# Shaping a nanobody against ribosomal protein L7ae

The surface this nanobody covers on 50S ribosomal protein L7ae from Oscillospiraceae takes in a beta strand, the helices around it and both ends of the chain. It mixes nonpolar side chains with charged ones and exposed backbone. Each effect on binding described here comes from a computed assessment of a modelled structure, and neither the structures nor the outcomes have been measured.

Target sequence: MMSYSKCAVKIMDKVYKALGLAKRAGKVKSGEKNCKDAIISGMAYLVILAEDISKNTHKNITDSCKYYNVEYVTFGNMLNLGHAIGNDFNACVAVCDEGLAGLVKKNLLQI

Starting nanobody: QVQLVESGGGLVQPGRSLRLSCAASGYDVEYYLMAWYRQAPGKQRELVASIFFPFEAVYADSVKGRFTISRDNGKNTVYLQMNSLKPEDTAVYYCNVVFSDYWGQGTQVTVSS

Predicted complex (target, then binder):
Amino acid sequence: MMSYSKCAVKIMDKVYKALGLAKRAGKVKSGEKNCKDAIISGMAYLVILAEDISKNTHKNITDSCKYYNVEYVTFGNMLNLGHAIGNDFNACVAVCDEGLAGLVKKNLLQI
Amino acid sequence: QVQLVESGGGLVQPGRSLRLSCAASGYDVEYYLMAWYRQAPGKQRELVASIFFPFEAVYADSVKGRFTISRDNGKNTVYLQMNSLKPEDTAVYYCNVVFSDYWGQGTQVTVSS
Repeated sequence: MMSYSKCAVKIMDKVYKALGLAKRAGKVKSGEKNCKDAIISGMAYLVILAEDISKNTHKNITDSCKYYNVEYVTFGNMLNLGHAIGNDFNACVAVCDEGLAGLVKKNLLQI
Repeated sequence: QVQLVESGGGLVQPGRSLRLSCAASGYDVEYYLMAWYRQAPGKQRELVASIFFPFEAVYADSVKGRFTISRDNGKNTVYLQMNSLKPEDTAVYYCNVVFSDYWGQGTQVTVSS
């Protein structure tokens, strides 16, 4: 897990807020099974994996992303990822709208 | 634990090319958002290029068409191919994971007649 400064944490909060917006719009799938289903079905435009998930879960999801040509990134942790979308913990989140995935990417890139 | 080592910089004449390398350990470059930044004297560090698997890379407007970011997952290395270099490209170039506070020493690129 990477260590983050206060400045980095504040910028990361913008990513979490964008995920929250996507959740409120009904455009998020969360958890390993739901994310994998969204990847396979072509609904997922961006997948976020928490840094502290198991290697097995990480491999399972990223292998699906590679096969189905879905963008993915490791970001944050299960606690913060879960809280961003109204859960206690989440290993991964799939953003299922192209525009909202773009907003998340914009905040990841700090543009 | 994390180590990023930039290399490939040097002094070159305008119009020449350089290829920068960023060898990573502690990160799998395949899974993280990897980027090249640069910092000229007296200026703030700026994003030059980033790569987001498997999509096309994102570039700063000032380098589009001249620079290409790429990666080799087997070597856990990210590259920046810099063509048609201009004096304004003179800077220390850093690679990093976006949001990381850890920065290596970078590699100096100087473009001068």

Residues are numbered sequentially along each chain, without an antibody numbering scheme. At the start, the binder's CDR1 loop lies against target H58, T62, K66, Y72 and T74. CDR2 covers target E71 to V73 and reaches K105, while CDR3 meets the target's N-terminal stretch and nearby helices. Each trial is compared with the parent, meaning the best design up to that point.

Trial 1. The mutation is S to F at position 50 in CDR2, where the serine only grazes target L109. The result is a predicted loss, and the parent stays. The mutant cannot be placed reliably on the target, so its contacts are unknown. A phenyl ring may be too bulky for the space beside L109.

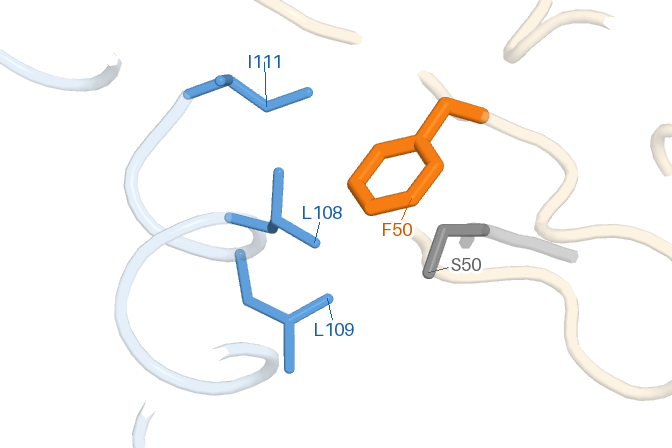
S to F at position 50 near target L108, L109 and I111, with the old side chain in gray, the new one in orange and target residues in blue. Only one of the repeated predictions is pictured each time, with dashes for its possible hydrogen bonds; the discussion ignores those that don't recur across predictions.

Trial 2. V to N at position 58 puts a polar amide in place of a CDR2 valine that lightly touches target L109 and I111. Predicted binding is essentially unchanged, and the mutation is not kept. The modelled pose is uncertain, so we cannot say what the asparagine touches.

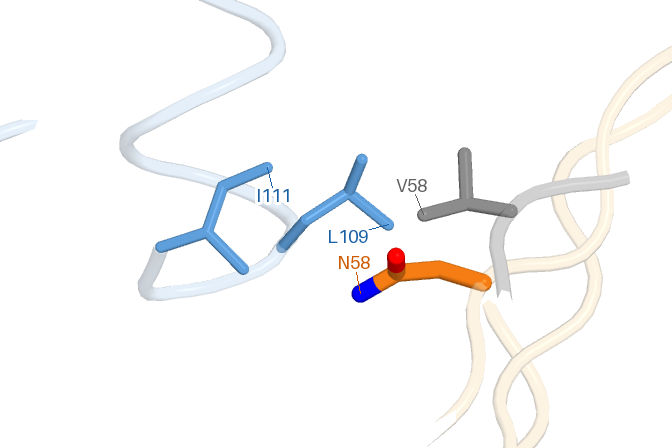
V to N at position 58, beside target L109 and I111.

Trial 3. E to S at position 56 shortens a CDR2 residue that has no stable contact with the target. This brings a predicted gain, and the mutant becomes the parent. The serine brushes target K105 and L109, while binder Y27 leaves target M2 and binder D101 loses a hydrogen bond to the backbone of target S5. These contacts hardly explain the gain, though removing a negative charge from a loop facing target E71 may help.

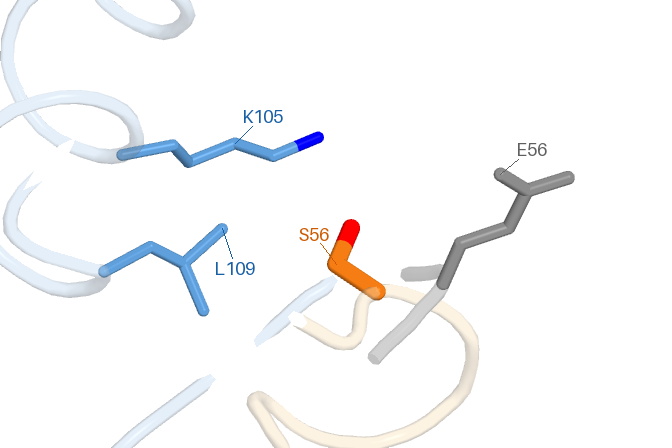
E to S at position 56 with target K105 and L109, the old binder overlaid on the new pose.

Trial 4. Next is F to Q at position 52 in CDR2. The phenylalanine rests against target L46, E71, V73, K105, L108 and L109. The prediction barely moves, and the parent stands. Glutamine trades that packing for a hydrogen bond to the backbone of target Y72. Elsewhere, binder Y32 and D101 gain hydrogen bonds to target E51 and S5, while binder V58 and F99 lose some packing. The changes may offset one another, and the ring appears dispensable despite its many neighbors.

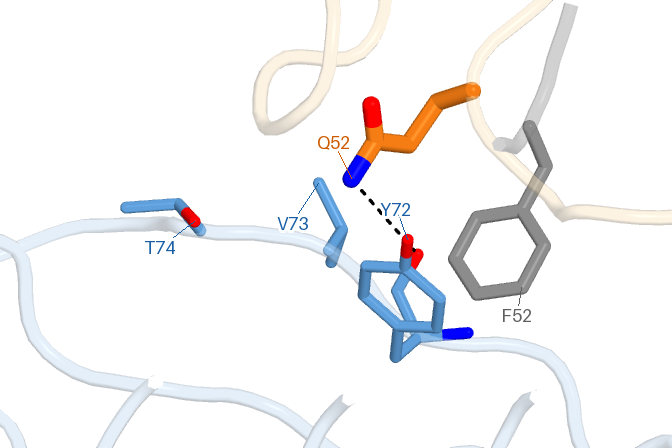
F to Q at position 52 with target Y72, V73 and T74, the old binder overlaid on the new pose.

Trial 5. I to L at position 51 reshapes a CDR2 side chain that makes no lasting target contact. There is no clear predicted change, so isoleucine stays. Leucine does not engage the target either, and although some packing shifts elsewhere, the two isomers seem to serve equally well.

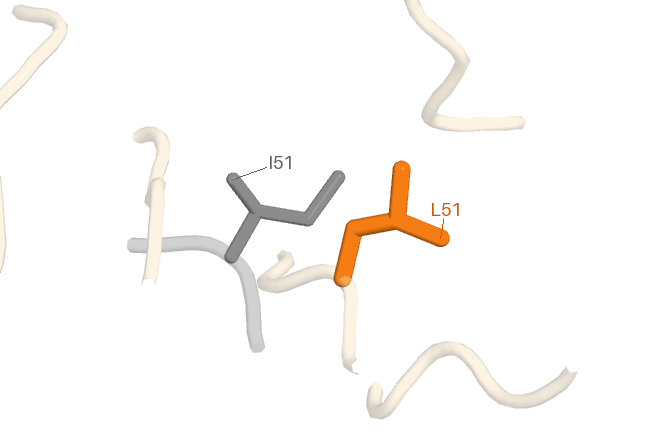
I to L at position 51, with no target residue near enough to show.

Trial 6. In CDR3, S to F at position 100 enlarges a residue that skims target M2 and Y4. The mutant is predicted to bind about as well as the parent and is set aside. The ring lies against target M2 and S3, but a chain end is often mobile, and covering it may be worth little.

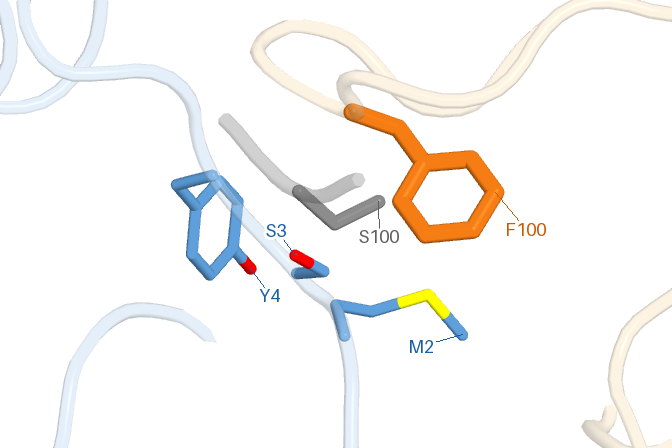
S to F at position 100, beside target M2, S3 and Y4.

Trial 7. The mutation is E to P at position 30 in CDR1. This glutamate forms a salt bridge with target K66 and a hydrogen bond with target Y72. A predicted loss follows, and glutamate is retained. No dependable pose emerges for the mutant. Proline can supply neither side-chain interaction and also restricts the backbone, so either effect could be responsible.

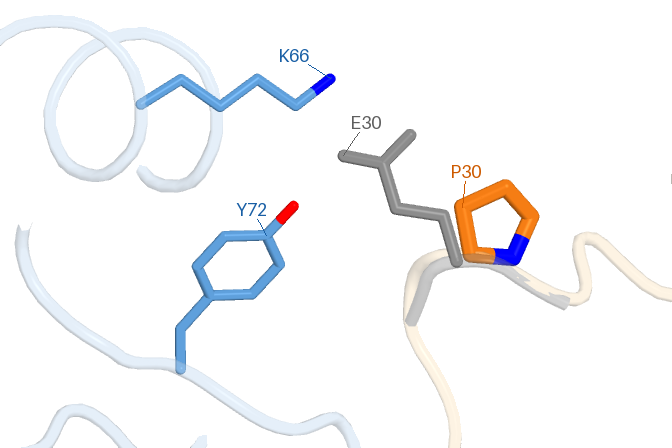
E to P at position 30, with target K66 and Y72.

Trial 8. Y to S at position 31 removes a CDR1 ring that sits against target H58, T62 and Y72, on a residue whose backbone hydrogen bonds to that of target T74. Predicted binding holds level, and the parent is unchanged. Serine keeps the backbone bond and adds a hydrogen bond to target H58, which may compensate for the missing ring.

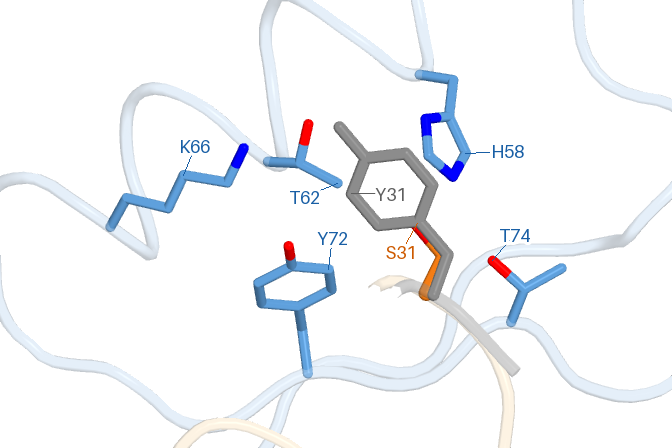
Y to S at position 31, among target H58, T62, K66, Y72 and T74.

Trial 9. F to L at position 52 again replaces the ring that contacts target L46, E71, V73, K105, L108 and L109. The outcome is a predicted gain, and leucine is carried forward. It touches just target V73 and K105, but binder S56 now hydrogen bonds to K105, and binder Y102 meets target S3 and bonds to its backbone. Leucine may let the loops settle better than phenylalanine does, while preserving nonpolar contact that glutamine lacks.

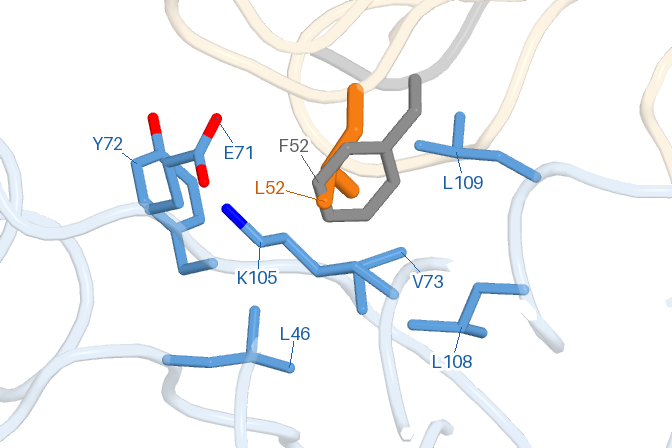
F to L at position 52, surrounded by target L46, E71, Y72, V73, K105, L108 and L109.

Trial 10. P to A at position 54 replaces a CDR2 proline that leans on target E71. It gives a predicted loss and is dropped. Alanine has no steady target contact. Binder L52 picks up target L109, but two hydrogen bonds disappear, one from binder S56 to target K105 and one between the backbones of binder F99 and target S5. Proline's rigidity probably helps hold the loop in shape.

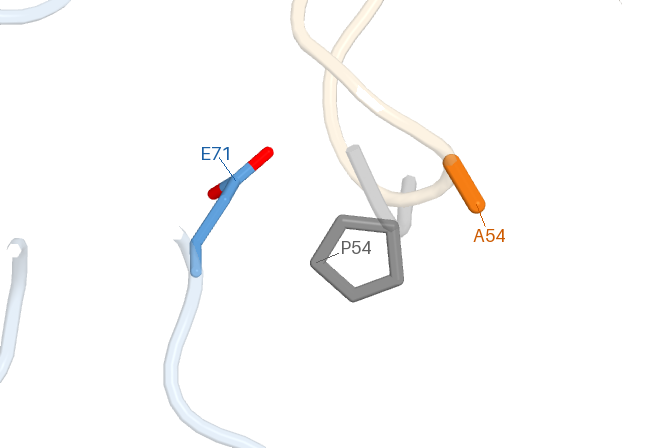
P to A at position 54, next to target E71.

Trial 11. P to H at position 54 exchanges the same proline, packed against target E71, for a larger polar ring. The predicted loss is large, and proline stays. Histidine finds no stable partner, and the hydrogen bonds from binder S56 to target K105 and from binder Y102 to target S3 are gone. As with alanine, the loop may lose its shape, and the extra bulk could make that harder to accommodate.

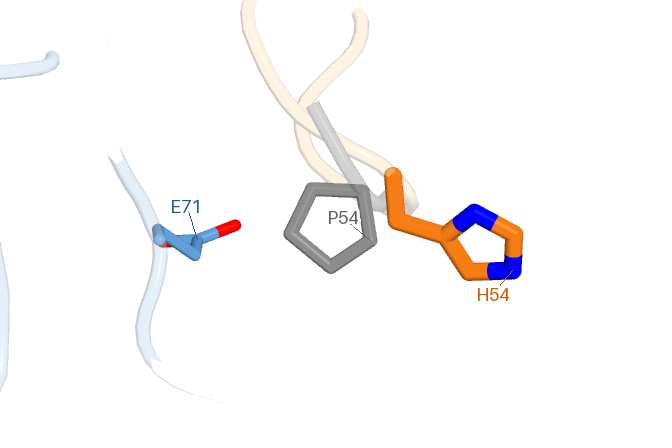
P to H at position 54, next to target E71.

Trial 12. D to E at position 101 lengthens a CDR3 residue that touches target S5 and shares a backbone hydrogen bond with target S3. The predicted effect is negligible, so aspartate remains. Glutamate makes the same contacts, as is reasonable when the hydrogen bond does not involve the side chain.

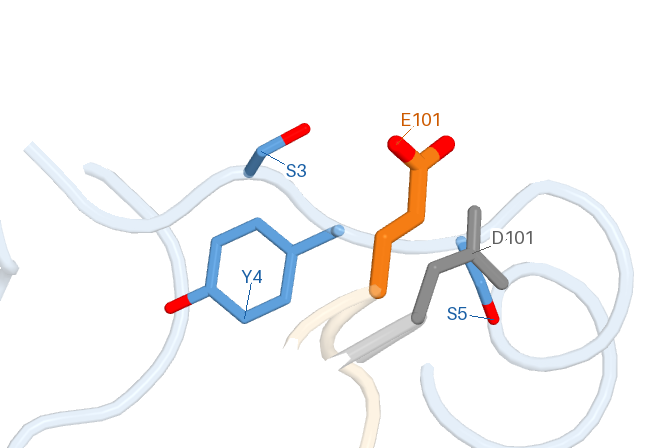
D to E at position 101, along target S3, Y4 and S5.

Trial 13. Two mutations come together: F to V at position 53 and F to G at position 99. Binder F53 rests on target Y72. Binder F99 nestles among target Y4, A8, I11, M12, F75 and L108, and bonds backbone to backbone with target S5. The pair produces a predicted loss, and neither is kept. Valine still touches target Y72 and adds a backbone hydrogen bond to it, whereas glycine only grazes target Y4, S5 and A8. Emptying that hydrophobic pocket is a plausible cause, but the trial cannot separate the two mutations.

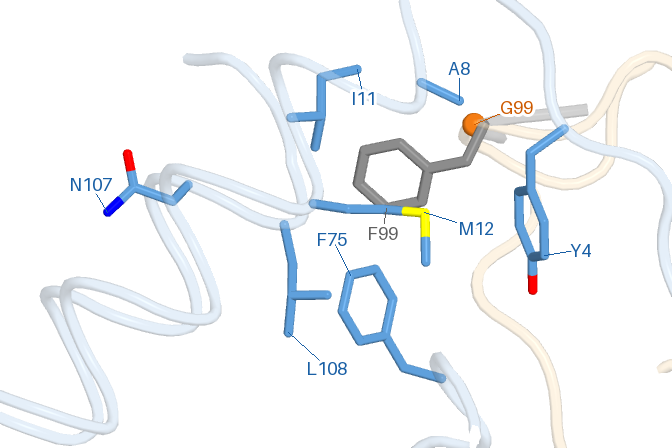
F to G at position 99, with target Y4, A8, I11, M12, F75, N107 and L108.

Trial 14. Y to V at position 27 is combined with V to N at position 58. In this parent the CDR1 tyrosine has no steady target contact, and the valine lies against target L109. Together they yield a predicted gain, and both enter the parent. Binder V27 lightly touches target M2, and binder N58 hydrogen bonds to the backbone of target L109. That bond may help, but N58 alone was neutral in trial 2, in an earlier parent and with an uncertain pose, so neither mutation can claim the credit.

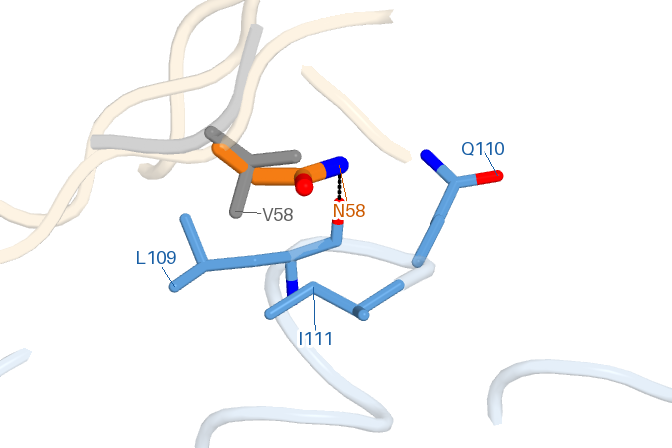
V to N at position 58, beside target L109, Q110 and I111.

Trial 15. F to N at position 53 replaces a ring that now makes only glancing contact with target E71 and Y72. No real predicted difference results, and phenylalanine stays. Asparagine packs and hydrogen bonds with target E71, but binder P54 and S56 each lose a contact with that residue, and CDR3's backbone bonding rearranges. The new bond seems merely to replace others.

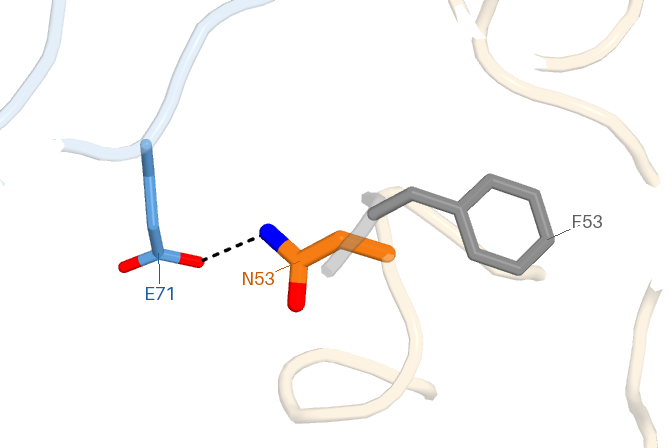
F to N at position 53, facing target E71.

Trial 16. F to Y at position 99 adds a hydroxyl to the ring enclosed by target Y4, A8, I11, M12, F75 and L108. This causes a large predicted loss, and the parent is retained. Tyrosine keeps most of those neighbors, reaches target I111 and hydrogen bonds to the backbone of target N107 and L108. However, its packing against L108 and its backbone bond to target S5 are gone, and binder L33 leaves target V73. The pocket probably cannot take a longer, more polar side chain without displacing the loop.

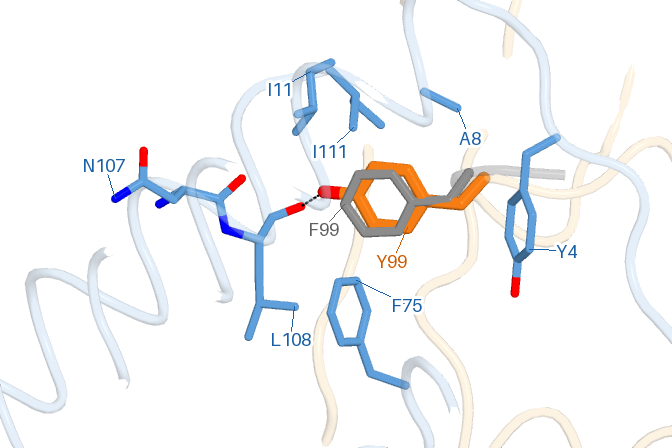
F to Y at position 99, among target Y4, A8, I11, F75, N107, L108 and I111.

Trial 17. L to V at position 33 trims a CDR1 side chain that contacts target V73 and L108. A large predicted gain makes this the new parent. Valine sits against target L108 and L109. In addition, binder Y32 hydrogen bonds to target E51, binder V98 meets target Q110, and binder D101 hydrogen bonds to target S5. The shorter side chain may allow closer seating, which would account for contacts appearing across two loops.

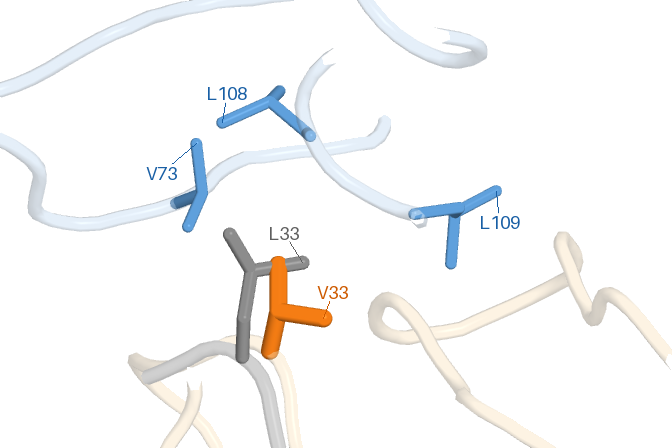
L to V at position 33, with target V73, L108 and L109.

Trial 18. A to I at position 57 enlarges a CDR2 residue with no regular target contact. Predicted binding stays about the same, and alanine is kept. Isoleucine just reaches target L109, probably burying too little surface to matter.

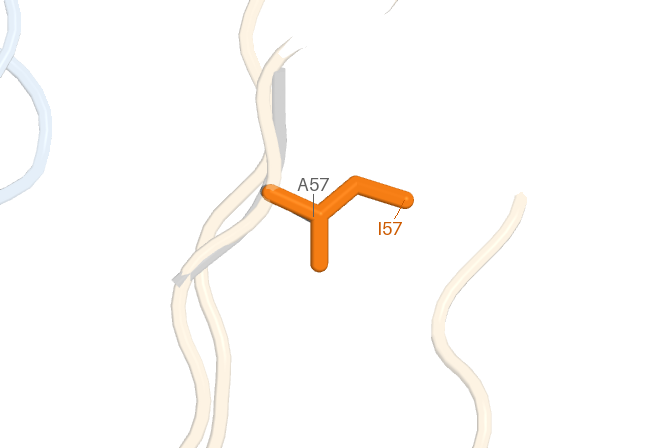
A to I at position 57, with no target residue near enough to show.

Trial 19. V to Y at position 27 is paired with P to R at position 54. The valine has no stable target contact in this parent, and the proline rests on target E71. The combination is a predicted loss and is not adopted. Binder Y27 meets target M2, R54 hydrogen bonds to target N69, and F53 touches target E71, but binder F55 loses its backbone bond to E71. The result fits the earlier proline replacements, although restoring the tyrosine could also contribute.

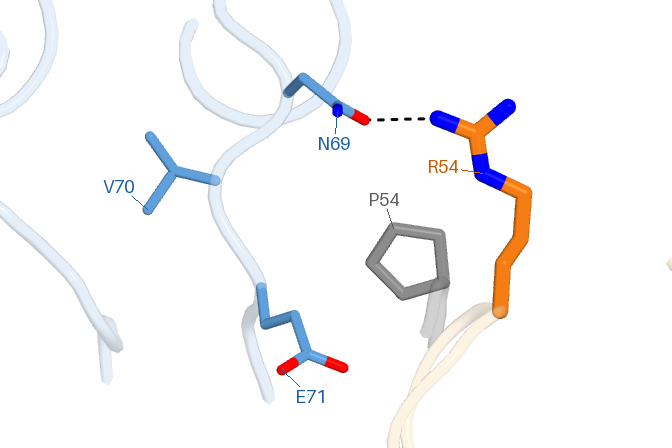
P to R at position 54, near target N69, V70 and E71.

The best design is the one from trial 17, a large predicted gain over the start with a confidently modelled interface. It carries Y to V at position 27, L to V at position 33, F to L at position 52, E to S at position 56 and V to N at position 58.

Final nanobody: QVQLVESGGGLVQPGRSLRLSCAASGVDVEYYVMAWYRQAPGKQRELVASILFPFSANYADSVKGRFTISRDNGKNTVYLQMNSLKPEDTAVYYCNVVFSDYWGQGTQVTVSS

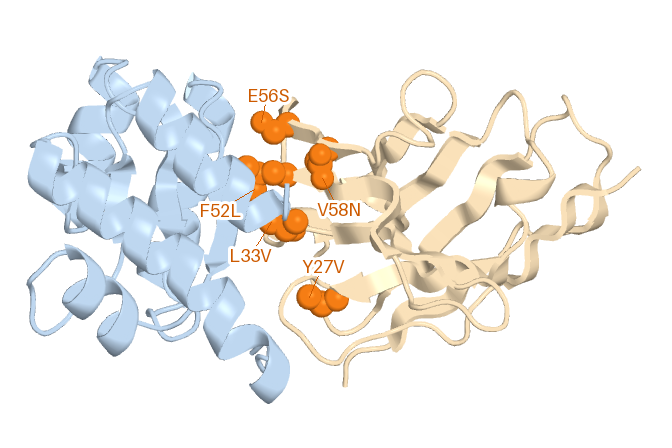
The final complex, with the target in pale blue, the binder in pale orange and side chains that differ from the start as orange spheres.

For this target, the predictions favor phenylalanine at binder position 99, filling the pocket of target Y4, A8, I11, M12, F75 and L108. They favor glutamate at position 30, paired with target K66 and Y72, and proline at position 54, against target E71. On the target's nonpolar patch, modest aliphatic side chains do best: valine at position 33 against L108 and L109, and leucine at position 52 against V73 and K105.

Around these, the models favor small polar residues. Binder S56 hydrogen bonds to target E71 and K105, while binder S50 and N58 bond to the backbone of target L109, though N58 is supported only in combination with V27. Binder positions 31, 51, 53, 57, 100 and 101 tolerate the single mutations tried, with no predicted benefit.

The predictions argue against a bulky ring at position 50, proline at position 30, replacing the proline at position 54, and adding a hydroxyl to the ring at position 99 or, less certainly, removing that ring. Extra size or a new hydrogen bond is not enough here, and the side chains the models prefer are those that appear to let the neighboring loops sit well.